A phenylalanine on a beta strand, flanked by polar side chains and short loops, marks this site on a peptidase S26 domain-containing protein from Sulfuricurvum sp. IAE1. The binder is a nanobody of 118 residues. Structures and binding effects alike come from computational prediction, and none is measured.

Target: MGMKISRQSLKPVFRSKLLWAGLAWVALFPTVYEALPTRIELTMDHSLEHSVWLTHKPFDPAKDQYGVFAPTVKNEYTRDVKYLFKEIGCRGGQELQSSITGEYFCESKYLGSAKPTDKNGKPVEHFVFNGIIPEGSFFMVGTHERSYDSRYYGFVRADQIERGARPLW

Starting nanobody: QVQLQESGGGLVQAGGSLRLSCAASGTISSIKFTGWYRQAPGKEREFVATINRSGKTSYADSVKGRFTISRDNAKNTVYLQMNSLKPEDTAVYYCAVLVKGYGYELYWGQGTQVTVSS

Predicted starting complex, target first:
Amino acid sequence: MGMKISRQSLKPVFRSKLLWAGLAWVALFPTVYEALPTRIELTMDHSLEHSVWLTHKPFDPAKDQYGVFAPTVKNEYTRDVKYLFKEIGCRGGQELQSSITGEYFCESKYLGSAKPTDKNGKPVEHFVFNGIIPEGSFFMVGTHERSYDSRYYGFVRADQIERGARPLW
Amino acid sequence: QVQLQESGGGLVQAGGSLRLSCAASGTISSIKFTGWYRQAPGKEREFVATINRSGKTSYADSVKGRFTISRDNAKNTVYLQMNSLKPEDTAVYYCAVLVKGYGYELYWGQGTQVTVSS
């Protein structure tokens, strides 16, 4: 007699399990996302016109037009940047020319110019190279006039490009 | 050291054709390539087409199949044949040469206006 149903004790246990499942999912999500061979990514840096991308591993040096890579130099312009999204402006085996005034060309295609100063007026040196790009190296560019790209830090190697990308938006 | 004379711009109806000319004079033996660029009002100057010393050509995607760049070596003149013109092609067209001297220098012409009416 007096079977007091322990429904109250089961309900707290059930809510606790649901809470722990949610916490586990939150803890695992960054790991699963980073492991995906193909994924959708958003960009906030405005160096390219697109902000929604389909990325994939591995980067295909022959076919991809965009690449995702960690900064190749550490300085005040890259200290808070984990990954850069840039377009391939010129590939290994192609001829890159740079003028003394900072204009860049790939096989006579105009890629844009380097600015002599940053947005605060501080002088910035640019990358000077004239000749055939070494195989396995890439000259990466953005479309924004102040994109921090290969015009300043030079070539990016294929083994430094972690993912290829295609614009969705 | 290099002087560029552009000609052939003007007003044309959509679907029409124009031929631009760029005559080069001066120290022309050091030219790596000659190109055409254009700038619409309120926009940045954009690449259109180039031709290098060996005759290899390159085109912007927006003009492939409609524009043809060519060269007359006897006259030191580069042409841009523009067919199937669209209102979006309205711009000032600039001839430019990349010259190897002490360093690489880019020389620009004065520009010629192309206006395509609908």
């Amino acid at each position: 007699m007096g079977m007091k149903i322990s429904r109250q004790s089961l309900k707290p246990v059930f809510r606790s399990k649901l809470l722990w499942a949610g916490l586990a999912w939150v803890a695992l999500f960054p790991t699963v996302y980073e492991a995906l061979p193909t994924r959708i990514e958003l960009t906030m840096d405005h160096s390219l016109e697109h902000s929604v991308w389909l990325t994939h591993k591995p980067f295909d040096p022959a076919k991809d037009q965009y690449g995702v890579f960690a900064p190749t130099v550490k300085n005040e312009y890259t200290r808070d940047v984990k990954y850069l999204f840039k377009e391939i402006g010129c590939r290994g085996g192609q001829e890159l020319q740079s003028s003394i005034t900072g204009e860049y060309f790939c096989e006579s295609k105009y890629l844009g110019s380097a600015k002599p100063t940053d947005k605060n007026g501080k002088p910035v040196e640019h990358f000077v190279f004239n000749g055939i790009i070494p195989e396995g190296s890439f000259f990466m560019v953005g479309t924004h006039e102040r994109s921090y790209d290969s015009r300043y830090y030079g070539f990016v190697r294929a083994d430094q490009i972690e993912r290829g990308a295609r614009p969705l938006w | 050291q290099v002087q560029l004379q552009e000609s052939g711009g003007g007003l044309v109806q959509a679907g029409g054709s124009l031929r631009l000319s760029c005559a080069a004079s001066g120290t022309i033996s050091s030219i790596k390539f000659t190109g055409w660029y254009r700038q619409a009002p309120g926009k940045e100057r954009e690449f259109v087409a180039t031709i290098n010393r060996s005759g290899k050509t390159s085109y912007a995607d927006s003009v492939k199949g409609r524009f043809t760049i060519s060269r007359d070596n006897a006259k030191n003149t580069v042409y841009l044949q523009m067919n199937s013109l669209k209102p979006e092609d309205t711009a000032v067209y600039y001839c430019a040469v990349l010259v190897k001297g002490y360093g690489y220098e880019l020389y620009w012409g004065q520009g010629t206006q192309v206006t395509v009416s609908s």

Numbering runs sequentially along each chain, without an antibody scheme. The phenylalanine is target F105, contacted at the start by binder F33 in CDR1 and by L98 and L106 in CDR3. Binder framework residues Y37 and F47 rest on target Y110 and K109, respectively. The starting design is the first running best.

## Variant 1: K32R+K56R

K32R+K56R lowers predicted affinity and is set aside. Binder K32 forms a salt bridge with target E95, while K56 in CDR2 grazes target E107. The arginines preserve charge, yet the variant has no reliable pose, so neither can be singled out.

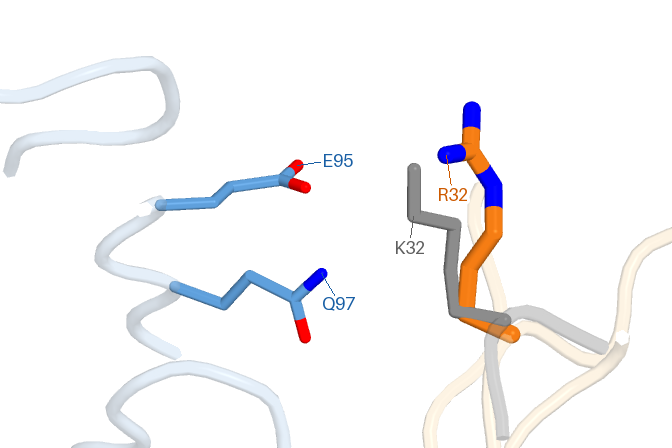
K32R beside target E95 and Q97, with the old side chain gray, the new one orange and target residues blue. Each close-up shows one of several predicted models, with close polar atoms joined by dashes; the text follows the consensus of the predictions, so the two can differ.

## Variant 2: L106Q

With L106Q, predicted affinity is lower. The leucine lies against target F105, and with glutamine the model finds no convincing placement for the binder. A polar amide probably suits that aromatic surface less well.

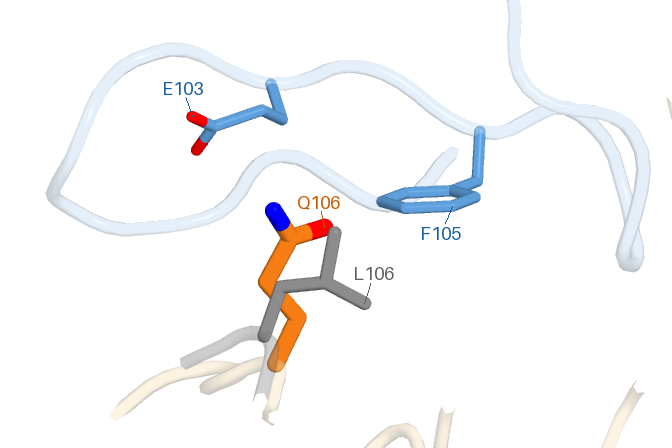
L106Q with target E103 and F105.

## Variant 3: Y104D

Predicted affinity falls with Y104D. This CDR3 tyrosine packs against target Q97 and N130, and its backbone hydrogen-bonds to that of target I100. Aspartate leaves the pose uncertain, perhaps because a short, charged group cannot cover the same surface.

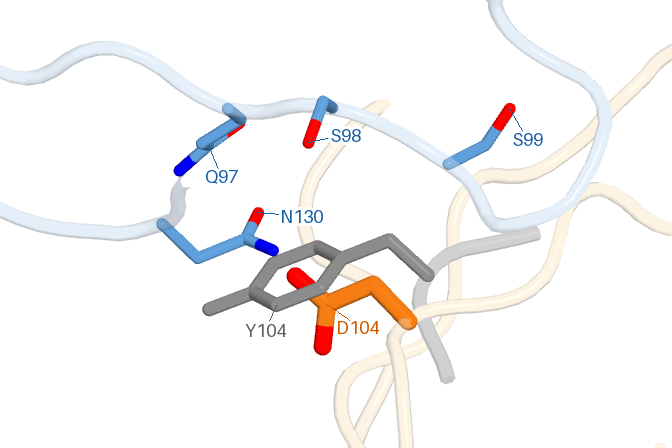
Y104D with target Q97, S98, S99 and N130.

## Variant 4: T50Y+Y104F

T50Y+Y104F gives lower predicted affinity. Binder T50 in CDR2 touches and hydrogen-bonds to target S108, and tyrosine adds considerable bulk there. Y104F removes only a hydroxyl. Without a dependable pose, their effects cannot be separated.

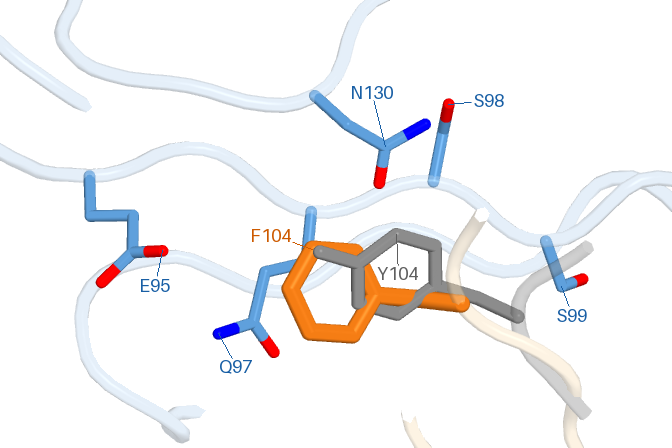
Y104F with target E95, Q97, S98, S99 and N130.

## Variant 5: G103T+L106M

G103T+L106M raises predicted affinity and becomes the running best. Binder G103 brushes target I100, whereas T103 has no consistent contact. Flexible, nonpolar M106 packs against target E103, where leucine met F105.

Binder K56 gains target S108, while binder L98 and E105 lose target Q97 and I100, respectively. These mixed shifts do not show which change helps.

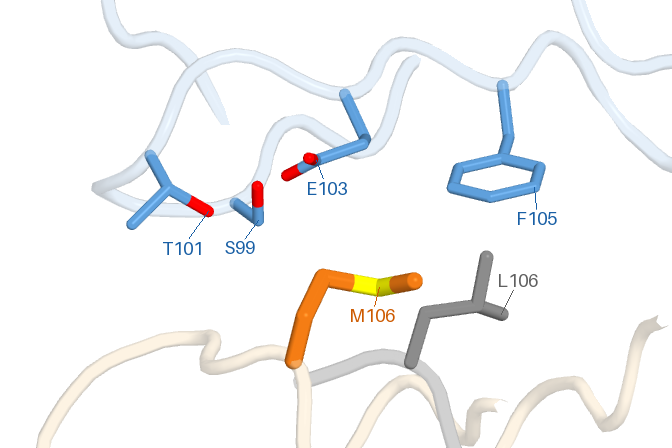
L106M with target S99, T101, E103 and F105.

## Variant 6: S58V

For S58V, predicted affinity is lower than for the running best. The CDR2 serine skims target S108, K109 and Y110, and valine settles against K109. Binder L98 regains target Q97 and M106 reaches target F105, though binder K56 leaves target S108. The contacts do not explain the decline.

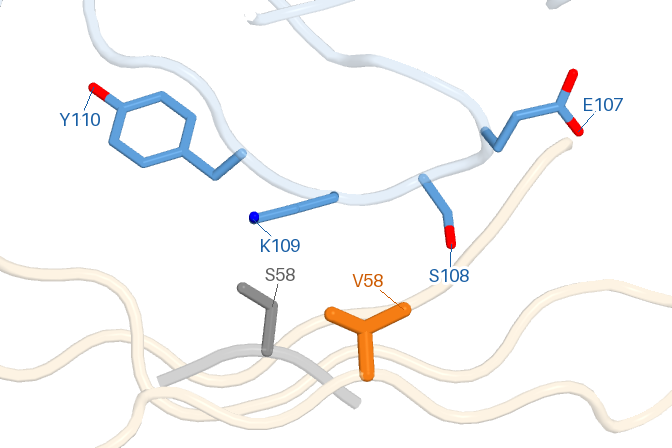
S58V with target E107, S108, K109 and Y110.

## Variant 7: K32N+F33H

Predicted affinity is much higher with K32N+F33H, and both changes carry forward. Binder K32 by now only grazes target E95, and N32 lightly touches target Q97. Binder F33 packs against target Q97, F105 and S108. H33 keeps the last two and hydrogen-bonds to target Q97 and the backbone of E107.

A ring with polar nitrogens plausibly suits this mixed surface, although the gain belongs to the pair. Binder L98 also returns to target Q97, and binder T103 and E105 meet target I100.

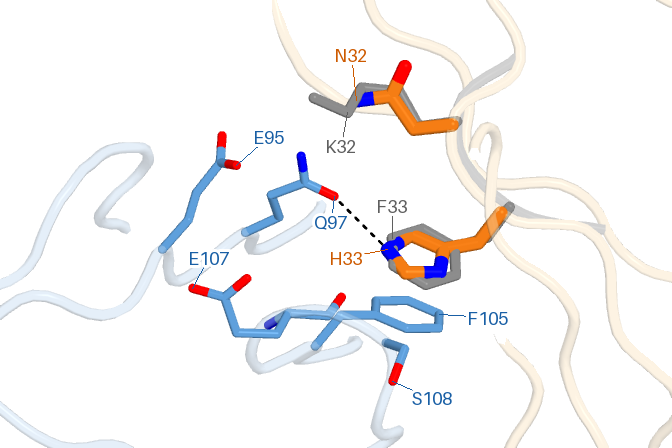
F33H and K32N with target E95, Q97, F105, E107 and S108.

## Variant 8: T50F+Y104F

T50F+Y104F leaves predicted affinity far lower. Binder T50 now sits loosely near target F105, S108 and Y110, while Y104 retains its original contacts. No trustworthy pose emerges. As in variant 4, the cause could be the added ring, the missing tyrosine hydroxyl or both.

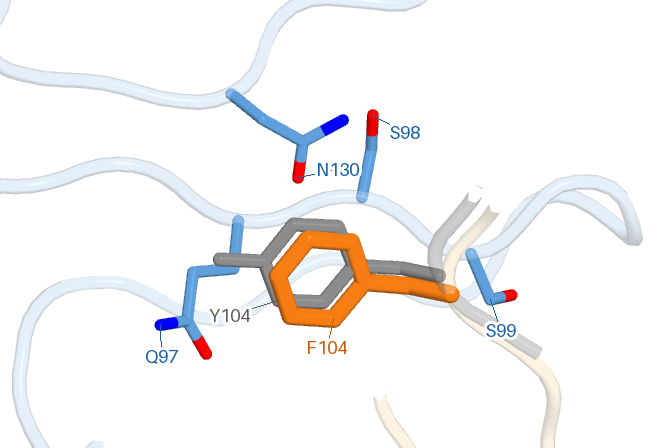
Y104F with target Q97, S98, S99 and N130.

## Variant 9: S58R+Y104R

With S58R+Y104R, predicted affinity drops sharply. Long, positive side chains replace a serine near target S108 and K109 and the tyrosine against target Q97 and N130. Repulsion from K109 or loss of the ring could matter, but the pose is too uncertain to tell.

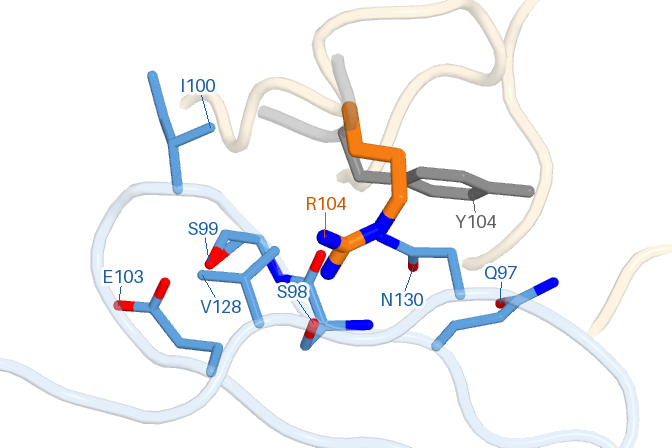
Y104R, laid onto the earlier design's pose, with target Q97, S98, S99, I100, E103, V128 and N130.

## Variant 10: M106H

M106H lowers predicted affinity greatly. Histidine contacts target E103 and F105, just as methionine does. Binder N32 gains a hydrogen bond to target Q97, and binder H33 leaves target S108. These shifts hardly explain the loss, though a rigid, polar ring may fit less well than a nonpolar chain.

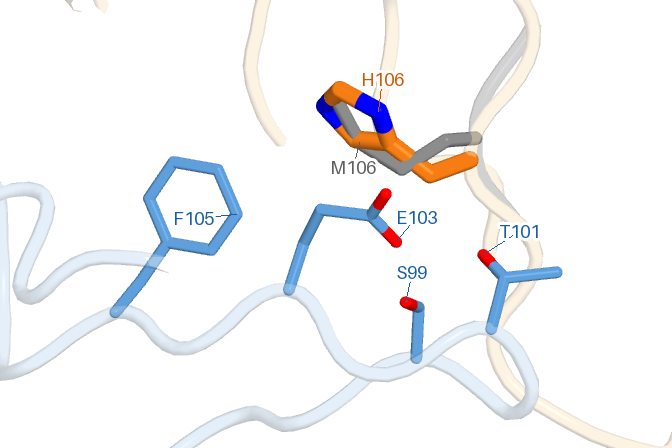
M106H with target S99, T101, E103 and F105.

## Variant 11: N52Q+S58G

Predicted affinity is much lower for N52Q+S58G. In CDR2, N52 brushes target E107 and S108, and the longer Q52 packs against S108. G58 loses the serine's faint contact with target K109. Binder K56 gains a salt bridge to target E107, while binder H33 loses target S108. Glycine may loosen the backbone, but neither change is isolated.

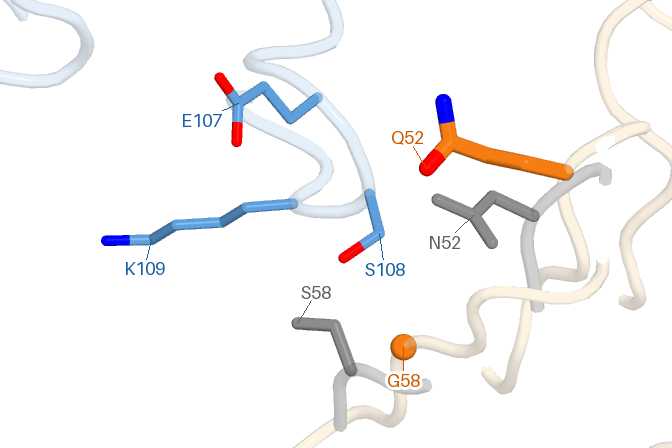
N52Q and S58G with target E107, S108 and K109.

## Variant 12: T50W

T50W brings a large fall in predicted affinity. Tryptophan presses against target F105 and Y110, which threonine only skims. Meanwhile, binder H33 loses its hydrogen bond to target Q97, L98 leaves that residue, and binder E44 leaves target E145. The ring seems to displace the binder, consistent with both earlier aromatic substitutions here.

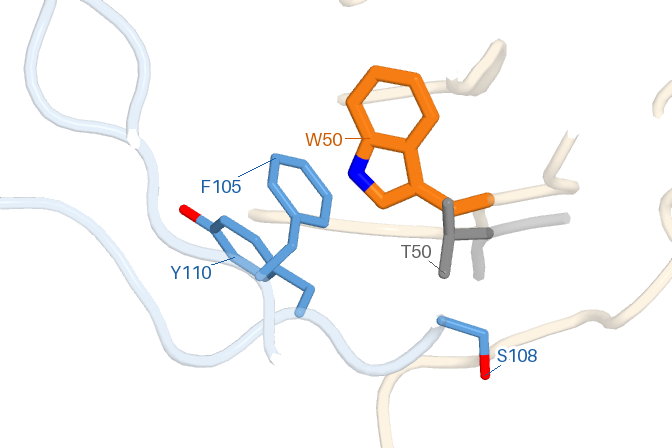
T50W with target F105, S108 and Y110.

## Variant 13: Y104P

With Y104P, predicted affinity is far lower. Proline keeps the backbone hydrogen bond to target I100 and the packing on N130, but no longer reaches Q97. Binder E105 also loses target I100. The backbone bond alone appears insufficient without the tyrosine side chain.

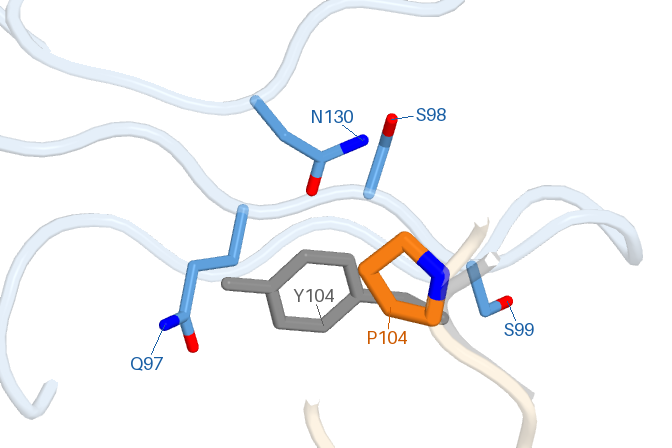
Y104P with target Q97, S98, S99 and N130.

## Variant 14: N32Q+L98N

N32Q+L98N yields lower predicted affinity. Binder Q32 packs against target Q97, which N32 only brushes. Binder L98 covers target Q97, S99 and F105, whereas N98 keeps F105, hydrogen-bonds to Q97 and loses S99. The new bond may not repay the loss of nonpolar packing.

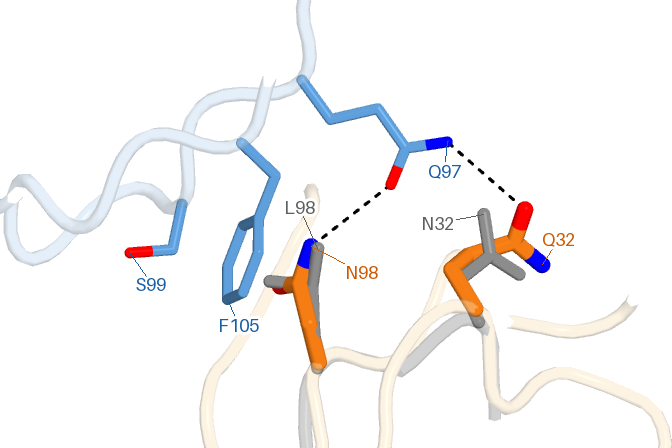
L98N and N32Q with target Q97, S99 and F105.

## Variant 15: E105V+M106H

Predicted affinity falls steeply with E105V+M106H. Binder V105 meets target I100 as the glutamate does, and H106 still meets target E103 and F105. Binder N32 gains a hydrogen bond to target Q97, while L98 loses target S99. M106H is already costly alone, so valine's contribution is unclear.

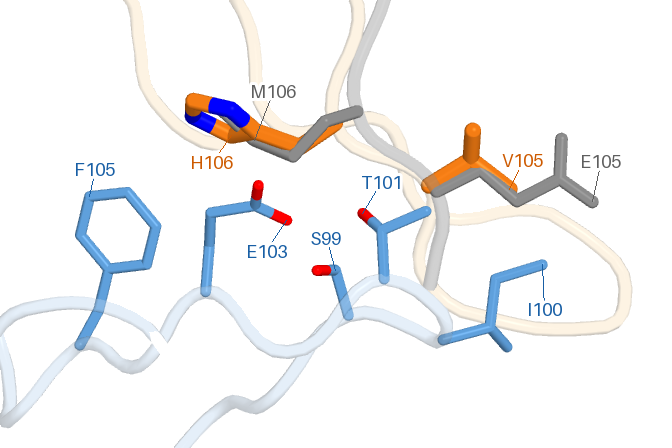
M106H and E105V with target S99, I100, T101, E103 and F105.

## Variant 16: H33F+L98F

H33F+L98F makes predicted affinity much lower. Binder F33 keeps target F105 but loses S108 and both of histidine's hydrogen bonds. Binder F98 lies along target Q97, S98 and S99, abandoning the leucine's contact with F105.

Binder T103 leaves target I100, and Y104 leaves target Q97. New bonds from binder N32 to target Q97 and binder K100 to target E95 apparently cannot compensate.

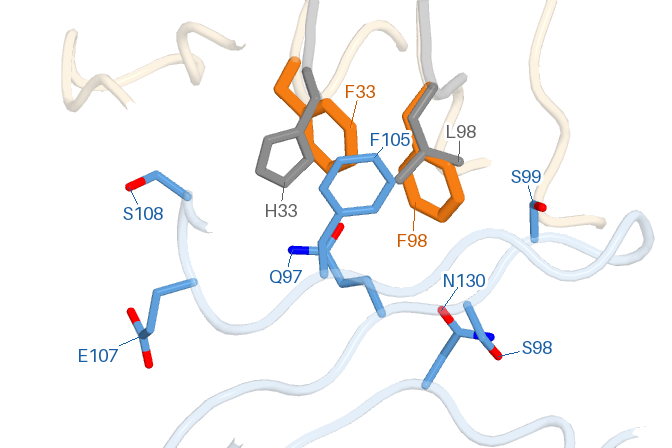
L98F and H33F with target Q97, S98, S99, F105, E107, S108 and N130.

## Variant 17: N32Q

N32Q gives higher predicted affinity and becomes the running best. Glutamine, one methylene longer, turns a glancing contact with target Q97 into a hydrogen bond, although binder H33 loses target S108. The extra reach probably helps. This also implicates L98N in the decline of variant 14.

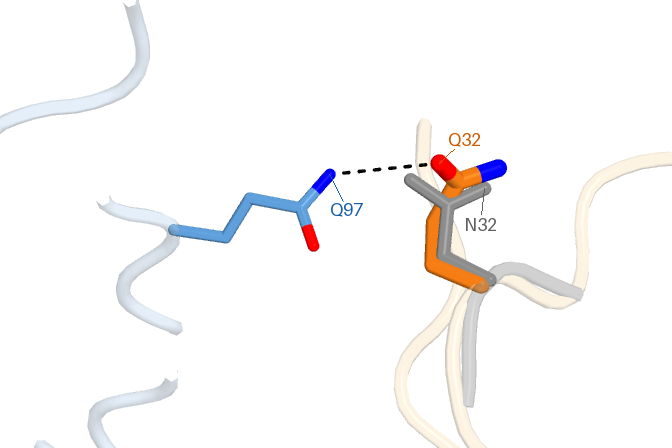
N32Q with target Q97.

## The overall best

Variant 17 is the best design, carrying K32Q+F33H+G103T+L106M relative to the start. Its predicted affinity is far higher, and its interface is modelled with confidence.

Final nanobody: QVQLQESGGGLVQAGGSLRLSCAASGTISSIQHTGWYRQAPGKEREFVATINRSGKTSYADSVKGRFTISRDNAKNTVYLQMNSLKPEDTAVYYCAVLVKGYTYEMYWGQGTQVTVSS

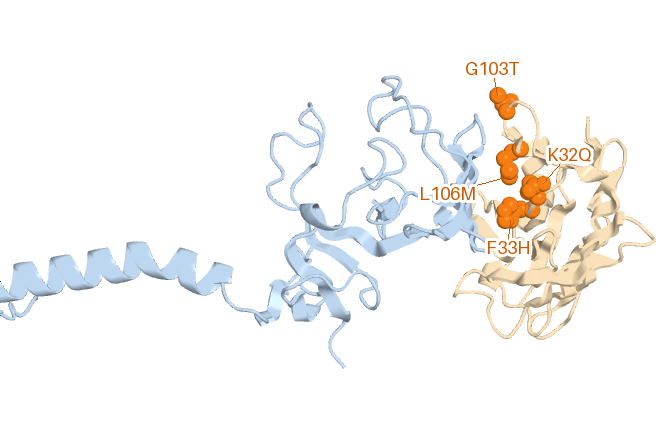
The whole final complex, with the target pale blue, the binder pale orange and side chains that differ from the start as orange spheres.

## What this target wants

The predictions favor a binder that engages target Q97 and F105 together. Binder Q32 and H33 hydrogen-bond to Q97, while H33, L98 and M106 surround F105. Position 32 suits a long, neutral amide, position 33 a polar ring, and positions 98 and 106 aliphatic or similarly nonpolar chains.

Binder Y104 covers target Q97 and N130 and bonds to the backbone of I100, which binder T103 also touches. Every variant replacing Y104 has lower predicted affinity, although the need for its hydroxyl is never tested alone. At the edges, binder N52 meets target S108, Y37 and F47 rest on target Y110, and E44 forms a salt bridge with target K115 despite lying near the like-charged E145. These framework residues are untested.

The predictions argue against large rings at binder position 50, polar groups at 98 or 106, and replacing S58. They favor small side chains at 50 and 58, since added packing there does not bring higher predicted affinity.